# Reading a nanobody interface on LptA

The surface this nanobody covers on the bacterial lipopolysaccharide transport protein LptA consists mostly of strands and their connecting loops, with aromatic side chains among polar ones. The structures are models, and every effect on binding is a computed estimate that no experiment has tested.

Target: MNAENMKKEVHFLGNVMIKQANNWLHGDKVIVYFDENNATNKYEAIGKVTFEFKKEKSFYKGSANKVTYFPVKSQYILTGKAVIDDQVNKRHVNGDEIVFDMLTGNANVKGSRKKPVKFIFDMENAK

Starting nanobody: QVQLQESGGGLVQAGGSLRLSCAVSGSNVKFLPEDWYRQAPGKQRELVASLMSDGITIYADSVKGRFTITRDNAKNTVYLQMNSLKPEDTAVYYCHAVARSRRNPDEDDHYWGQGTQVTVSS

Computed backbone of the complex, before any changes:
Amino acid sequence: MNAENMKKEVHFLGNVMIKQANNWLHGDKVIVYFDENNATNKYEAIGKVTFEFKKEKSFYKGSANKVTYFPVKSQYILTGKAVIDDQVNKRHVNGDEIVFDMLTGNANVKGSRKKPVKFIFDMENAK
Amino acid sequence: QVQLQESGGGLVQAGGSLRLSCAVSGSNVKFLPEDWYRQAPGKQRELVASLMSDGITIYADSVKGRFTITRDNAKNTVYLQMNSLKPEDTAVYYCHAVARSRRNPDEDDHYWGQGTQVTVSS
């Protein structure tokens, strides 16, 4: 794993794992974007991205070609062959894009022949 | 001026644990990564773990699930907890931090500790 391009972006190459509390996300590459005040603007995990989100009453597994996390919005966007499996309630969601809002627990799916559905995930907000 | 000082290295048997510490002074490293690197004999220095100011952590796949990077803000100290150690983890471990240069905001200042030896015997 190497860090490159140290201006407004930091690139983590080669089998990278992102971890926050009990949640993890793995990809071939991670890019961290900083704003002009050196605060993190967004995280991008790219390439065969897999993840697990786990809490006391909920357990989700998923995959996508890319996952983007916006810390200010507390939002995840899964892009490209996006899949979320709810291990507790045995639900499977897939599409071209899944937008997950951590504040509300809603997940919106785009690019499916079925109508978009909202899912509420039982997750606490992390600081 | 940012200064980094490592401690906590040593000799440990395979399967054991160690906790490395990096005391950070001159606290200009905000909102950019604080990192642990390692360099094994005959190999290039490699990034092991990175800690973002928002608490998100990034790990090399080779140490996932075994190593944990944390920060104690009151002590201005970064830790690397290393569990389930393997002989392959034998290396000099370096604390590293990045700050944006005040003189030239298009450049980053890199700060390195002196390193601490970790040796894992079979």
């Amino acid at each position: 794993m190497n860090a490159e391009n140290m201006k407004k972006e930091v690139h983590f190459l080669g089998n990278v794992m992102i971890k926050q509390a009990n949640n993890w996300l793995h990809g071939d590459k991670v890019i961290v974007y900083f704003d002009e005040n050196n605060a993190t603007n967004k995280y991008e995990a790219i390439g065969k991205v897999t993840f697990e989100f786990k809490k006391e009453k909920s357990f989700y597994k998923g995959s996508a070609n890319k996952v983007t996390y916006f810390p200010v919005k507390s939002q995840y966007i899964l892009t490209g062959k996006a899949v979320i499996d709810d291990q507790v309630n045995k639900r499977h969601v897939n599409g071209d894009e899944i937008v997950f809002d951590m504040l509300t627990g809603n997940a919106n799916v785009k690019g499916s022949r079925k109508k978009p559905v909202k899912f509420i995930f039982d997750m606490e907000n992390a600081k | 001026q940012v200064q980094l000082q490592e401690s906590g290295g040593g000799l440990v048997q395979a399967g054991g644990s160690l906790r490395l510490s990096c005391a950070v002074s001159g606290s200009n490293v905000k909102f950019l990564p604080e990192d642990w690197y390692r360099q094994a004999p005959g190999k290039q220095r490699e990034l092991v773990a990175s800690l973002m100011s928002d608490g998100i952590t990034i790990y090399a796949d080779s140490v996932k699930g075994r190593f944990t990077i944390t920060r104690d803000n009151a002590k201005n100290t970064v830790y690397l907890q290393m569990n389930s150690l393997k002989p392959e983890d034998t290396a000099v471990y370096y604390c590293h931090a990045v700050a944006r240069s005040r003189r030239n905001p298009d450049e980053d200042d890199h700060y390195w500790g002196q390193g601490t030896q970790v040796t894992v015997s079979s």

Numbering runs sequentially along each chain rather than following an antibody scheme. Every mutation is in the binder and is compared with the working design, the best so far.

## Trial 1

In CDR1, Leu32 rests against target Phe34. What does Leu32→Phe do?

Result: Expected affinity hardly changes, and Leu32 stays. The ring keeps Phe34 and reaches target Asn38, apparently to little benefit.

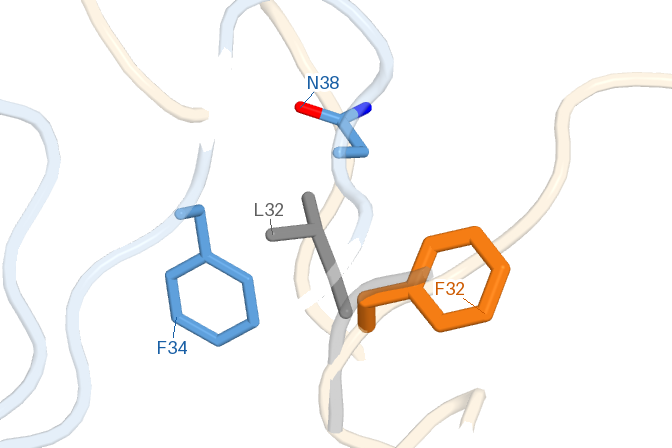
Leu32→Phe beside target Phe34 and Asn38, with the old side chain gray, the new one orange and target residues blue. Each close-up shows one of several predicted models, with close polar atoms joined by dashes; the description keeps to bonds found in a majority of the models.

## Trial 2

What if that same neighbor of target Phe34 takes a charge, with Leu32→Lys?

Result: This is expected to enhance affinity greatly, and Lys32 enters the working design. It touches target Phe34 and Asn38 and hydrogen-bonds to the backbone of Lys7. A long, flexible chain may suit this junction of aromatic and polar groups.

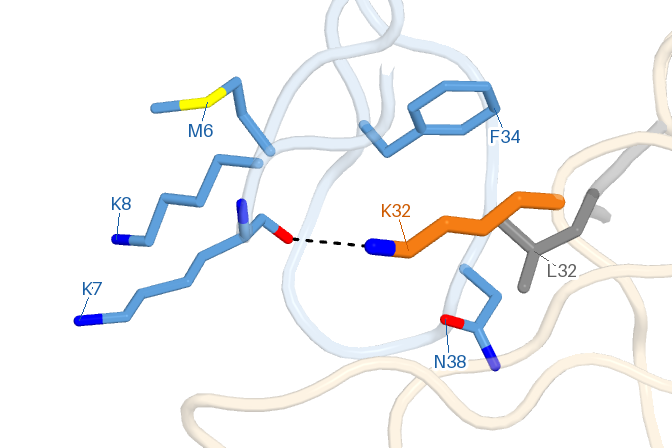
Leu32→Lys with target Lys7, Phe34 and Asn38.

## Trial 3

Thr57 in CDR2 pairs backbone to backbone with target Lys19, and its hydroxyl also bonds to that backbone. How does Thr57→Glu fare?

Result: Affinity is expected to rise, so Glu57 is carried forward. The backbone pairing survives, and a salt bridge to Lys19 replaces the hydroxyl's bond. Complementary charge probably explains the gain.

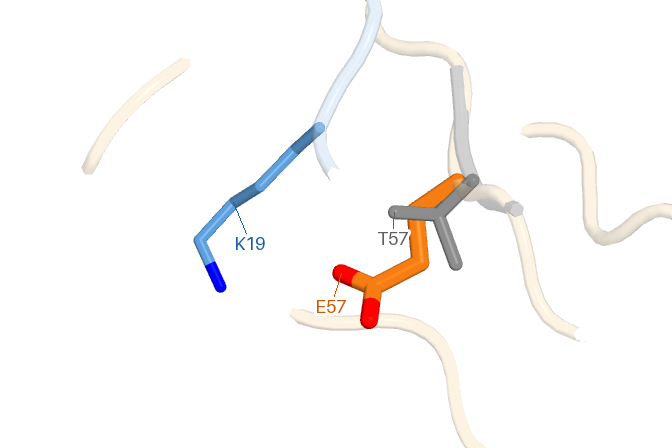
Thr57→Glu next to target Lys19.

## Trial 4

Asp106 in CDR3 forms a salt bridge with target Lys7. What follows from Asp106→Gln?

Result: The mutation is expected to reduce affinity and is dropped. Neutral glutamine touches target Met6 instead, while binder Leu47 loses target Met1 and Ala3. The missing bridge may be part of the cost.

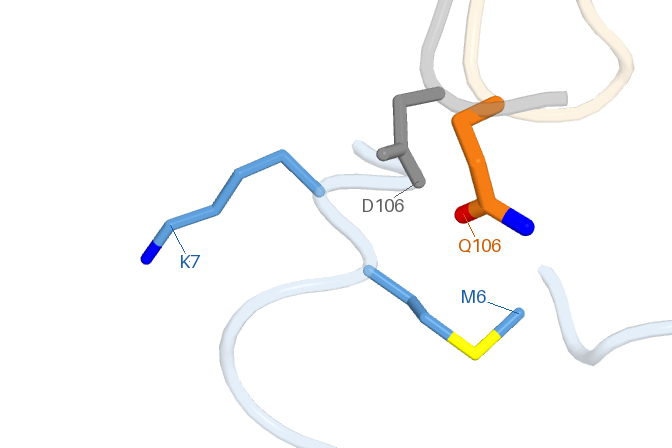
Asp106→Gln near target Met6 and Lys7.

## Trial 5

And Asp106→Glu, which offers target Lys7 the same charge on a longer chain?

Result: Expected affinity falls again, so Asp106 remains. The salt bridge persists, leaving the loss unexplained by the contacts. Both replacements are longer than aspartate, which suggests that reach matters.

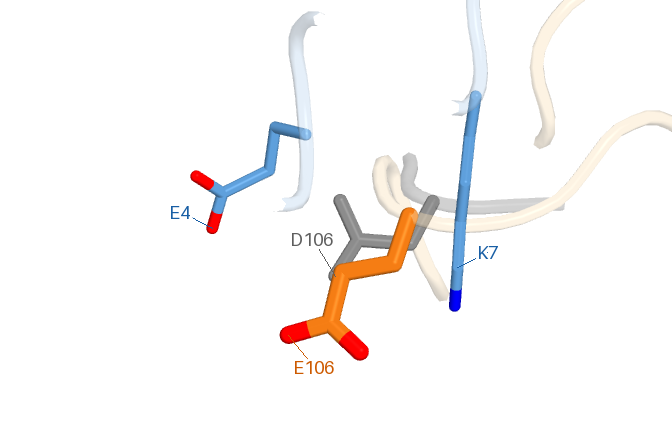
Asp106→Glu with target Glu4 and Lys7.

## Trial 6

Ile58 in CDR2 lies against target Met1 and Phe12. What happens with Ile58→Tyr?

Result: A large reduction in affinity is expected, and Ile58 stays. The model finds no reliable binding arrangement. A rigid, hydroxyl-bearing ring may fit poorly into this nonpolar spot.

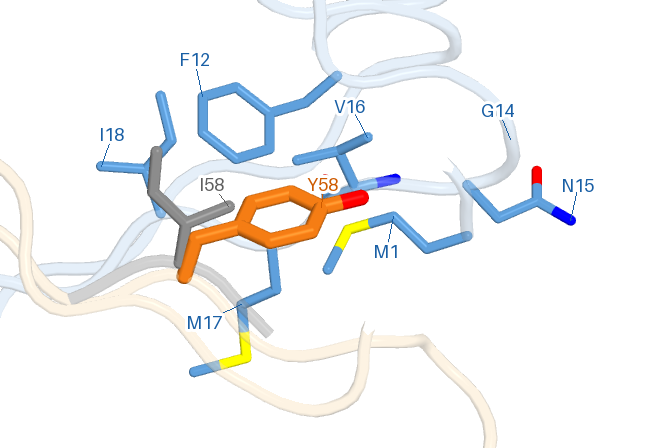
Ile58→Tyr overlaid on the earlier design's pose, among target residues including Met1, Phe12 and Ile18.

## Trial 7

Ser53 in CDR2 only grazes target Asn38, Ala39 and Thr40. Does Ser53→Gly matter?

Result: Affinity is expected to hold level, and serine is retained. Glycine makes no lasting contact, so the serine side chain probably contributes little.

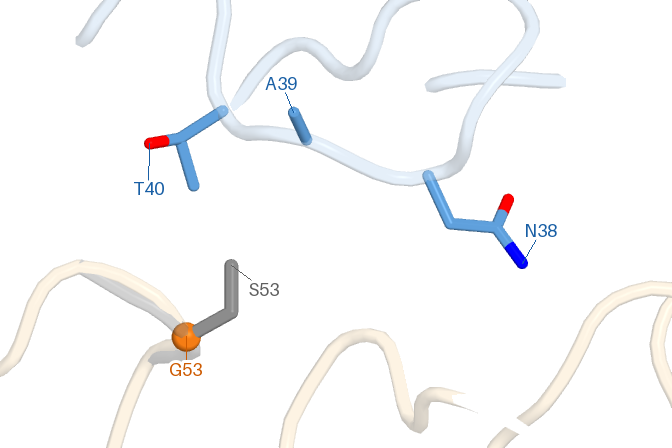
Ser53→Gly beside target Asn38, Ala39 and Thr40.

## Trial 8

His96 in CDR3 just brushes target Asn5. What about His96→Asn?

Result: This is expected to reduce affinity, so His96 stays. Asparagine has no stable target contact, and binder Arg100 loses its bond to the backbone of target Glu36. Histidine may help position CDR3.

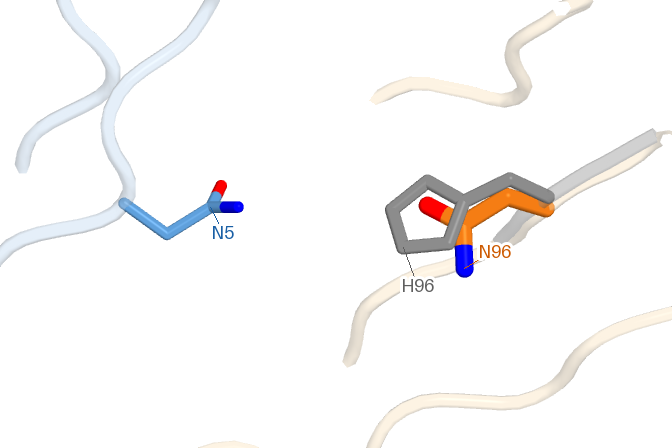
His96→Asn near target Asn5.

## Trial 9

Lys32 now leans on target Phe34 and Asn38. With Glu57 present, what does the reversal Lys32→Leu do?

Result: Lower affinity is expected, and Lys32 is kept. Leucine touches the same partners, but the bond from binder Asp54 to target Thr40 disappears, as does the bridge from binder Asp106 to target Lys7. Position 32 may influence how neighboring loops settle.

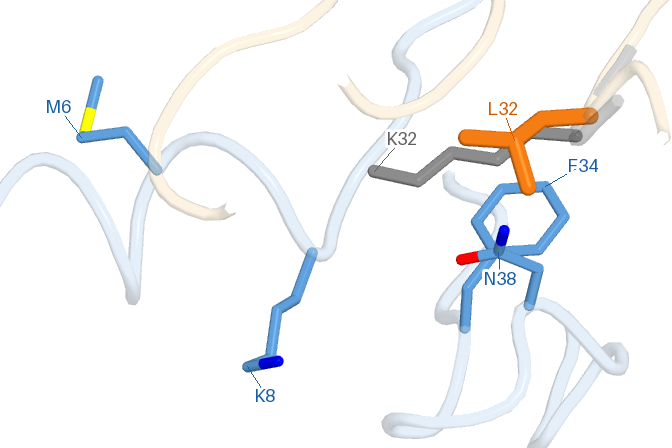
Lys32→Leu with target Met6, Lys8, Phe34 and Asn38.

## Trial 10

Ile56 in CDR2 nestles against target Gln20, Tyr43 and Tyr69. How does Ile56→Tyr fare among these rings?

Result: The mutation is expected to reduce affinity sharply and is set aside. No dependable pose emerges. The site may lack room for another ring.

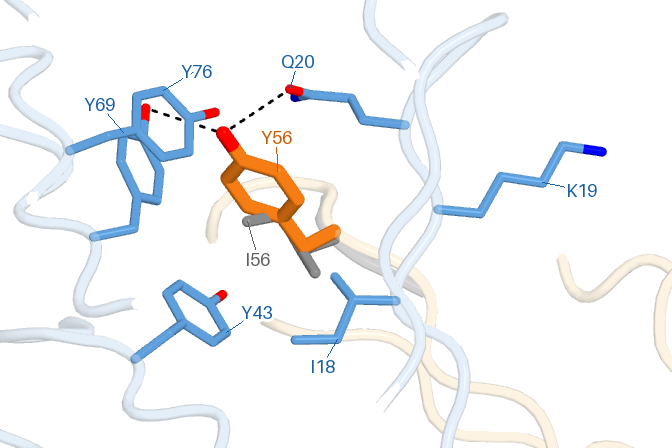
Ile56→Tyr with target Gln20, Tyr43 and Tyr69.

## Trial 11

Glu57 holds target Lys19 through both backbone and charge. What comes of Glu57→Tyr?

Result: Expected affinity drops steeply, so Glu57 remains. Backbone pairing continues, but the salt bridge goes, and binder Tyr59 loses contact with Lys19. Threonine also lacks the charge, so tyrosine's bulk may add to the penalty.

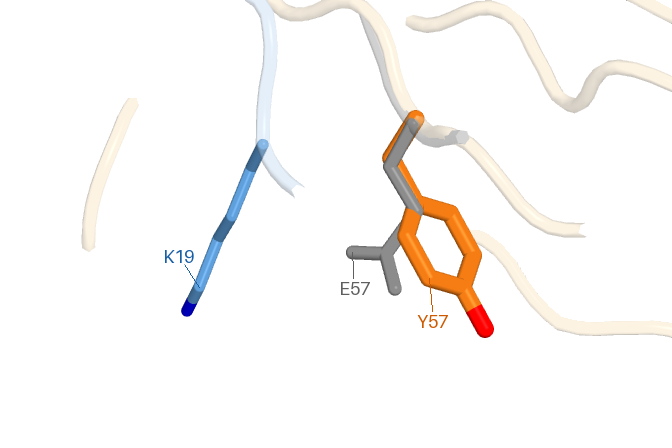
Glu57→Tyr next to target Lys19.

## Trial 12

Pro33 in CDR1 makes only glancing contact with target Asn5, Val10 and Phe34. What does Pro33→Arg bring?

Result: This is expected to enhance affinity, and Arg33 joins the working design. It hydrogen-bonds to target Asn5 and lies against Phe12. Its length and polar tip plausibly engage a surface that proline scarcely reaches.

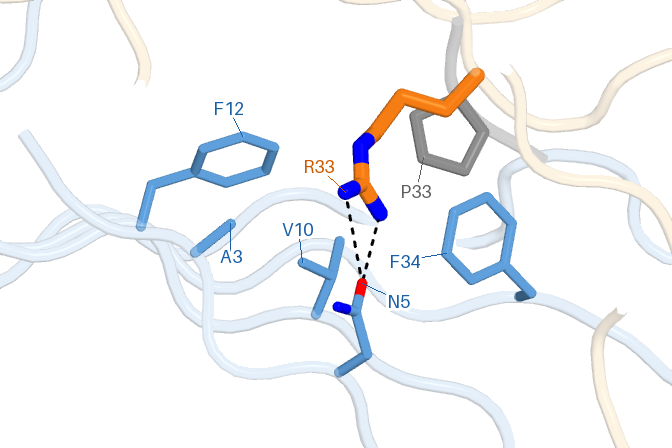
Pro33→Arg among target Asn5, Val10, Phe12 and Phe34.

## Trial 13

Asp54 in CDR2 touches and hydrogen-bonds to target Tyr43. What is the effect of Asp54→Met?

Result: Little change in affinity is expected, and Asp54 stays. Residue 54 now meets target Pro71 and bonds through its backbone to Gln20, while binder Ser53 bonds to target Thr40. These gains may offset leaving Tyr43.

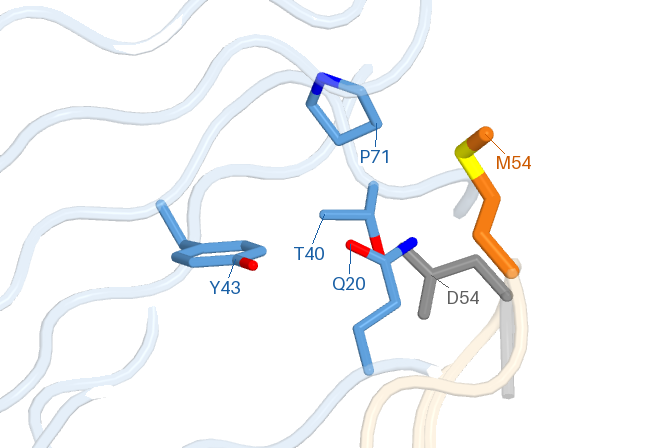
Asp54→Met with target Gln20, Thr40, Tyr43 and Pro71.

## Trial 14

Lys32 still contacts target Phe34 and Asn38. How does Lys32→Met, similar in shape but uncharged, compare?

Result: Expected affinity is about the same, so Lys32 remains. Methionine holds no steady target contact. With Arg33 present, the charge seems dispensable; an unbranched chain may be what matters, though the contacts do not show why.

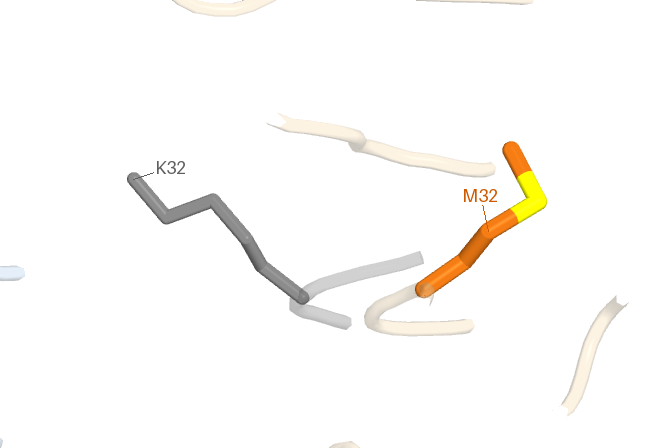
Lys32→Met, with the previous binder overlaid on the new pose and no target residue close enough to draw.

## Trial 15

Ser53 sits at the fringe of target Asn38 and Thr40. What does Ser53→Lys change?

Result: Affinity is expected to stay similar, and serine is kept. Lysine touches target Asn38 and bonds to the backbone of Asn37, but neighboring CDR2 residues lose contacts with target Tyr43 and Tyr69. As with glycine, the position appears tolerant.

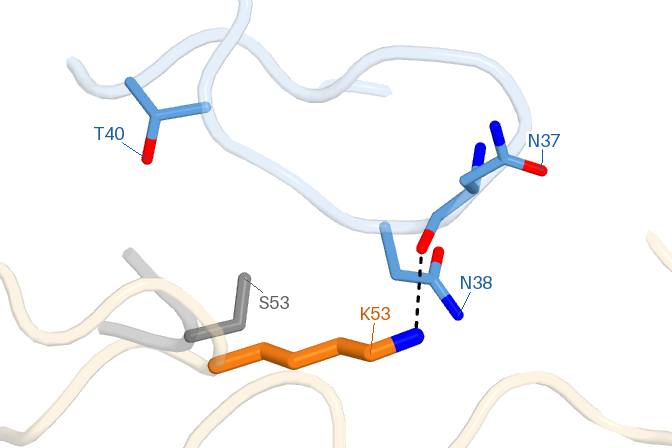
Ser53→Lys near target Asn37, Asn38 and Thr40.

## Trial 16

Met52 in CDR2 spans target Phe12, Val32 and Tyr43. What happens with the branched alternative, Met52→Ile?

Result: No clear shift in affinity is expected, so Met52 stays. Isoleucine meets target Phe34 instead, and binder Asp54 trades target Tyr43 for the Thr40 backbone. One nonpolar contact seemingly substitutes for another.

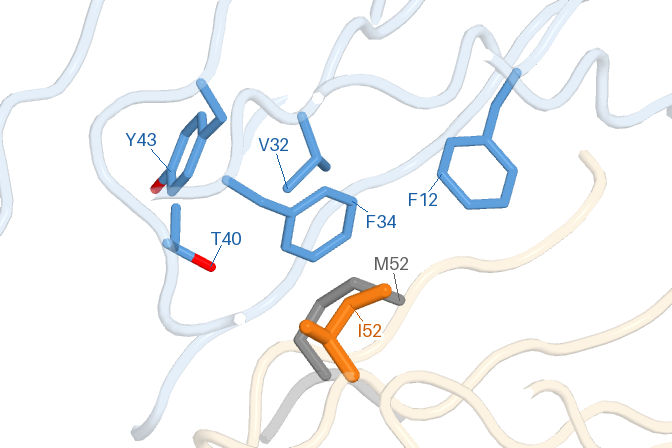
Met52→Ile among target Phe12, Val32, Phe34 and Tyr43.

## Trial 17

Ile58 still sits against target Met1 and Phe12. How does Ile58→Trp fare?

Result: This is expected to reduce affinity and is dropped. Tryptophan touches target Phe12 and Ile18, but binder Leu47 loses target Met1 and Phe12. Both rings tried here seem to fit less well than isoleucine, although size alone cannot explain why tyrosine costs more.

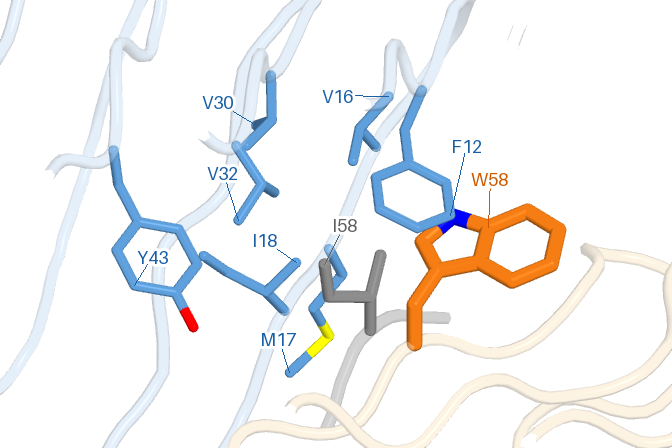
Ile58→Trp with target Phe12, Ile18, Val30 and Val32.

## What this surface asks of a binder

The best design carries Leu32→Lys, Thr57→Glu and Pro33→Arg. Its modeled interface is confident, and its expected affinity is far above that of the start.

Final nanobody: QVQLQESGGGLVQAGGSLRLSCAVSGSNVKFKREDWYRQAPGKQRELVASLMSDGIEIYADSVKGRFTITRDNAKNTVYLQMNSLKPEDTAVYYCHAVARSRRNPDEDDHYWGQGTQVTVSS

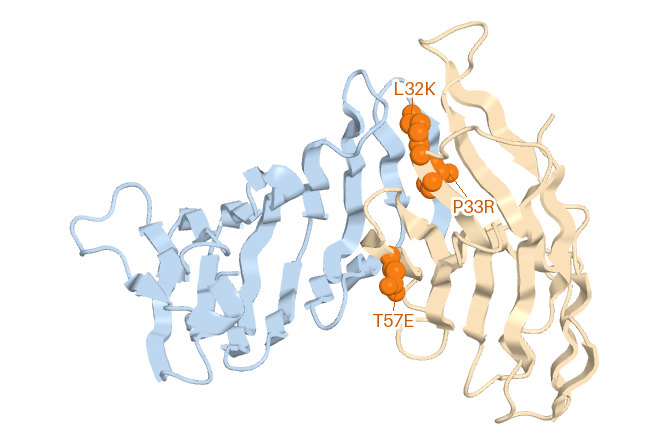
The final complex, with LptA pale blue, the nanobody pale orange and side chains that differ from the start as orange spheres.

In the models, binder residues 57, 59 and 61 pair their backbones with target Lys19, Met17 and Asn15. Beside them, binder Leu47, Met52, Ile56 and Ile58 cover the patch around target Phe12 and Tyr43. The predictions favor isoleucine at 56 and 58, glutamate at 57 facing target Lys19, and the short aspartate at 106 facing target Lys7. They also favor a long, unbranched side chain at 32, arginine at 33 reaching target Asn5 and Phe12, and histidine over asparagine at 96.

Positions 52 to 54 tolerate the mutations tried, without a clear gain. The predictions argue against a longer side chain at 106 and, most strongly, against aromatic rings at 56, 57 and 58.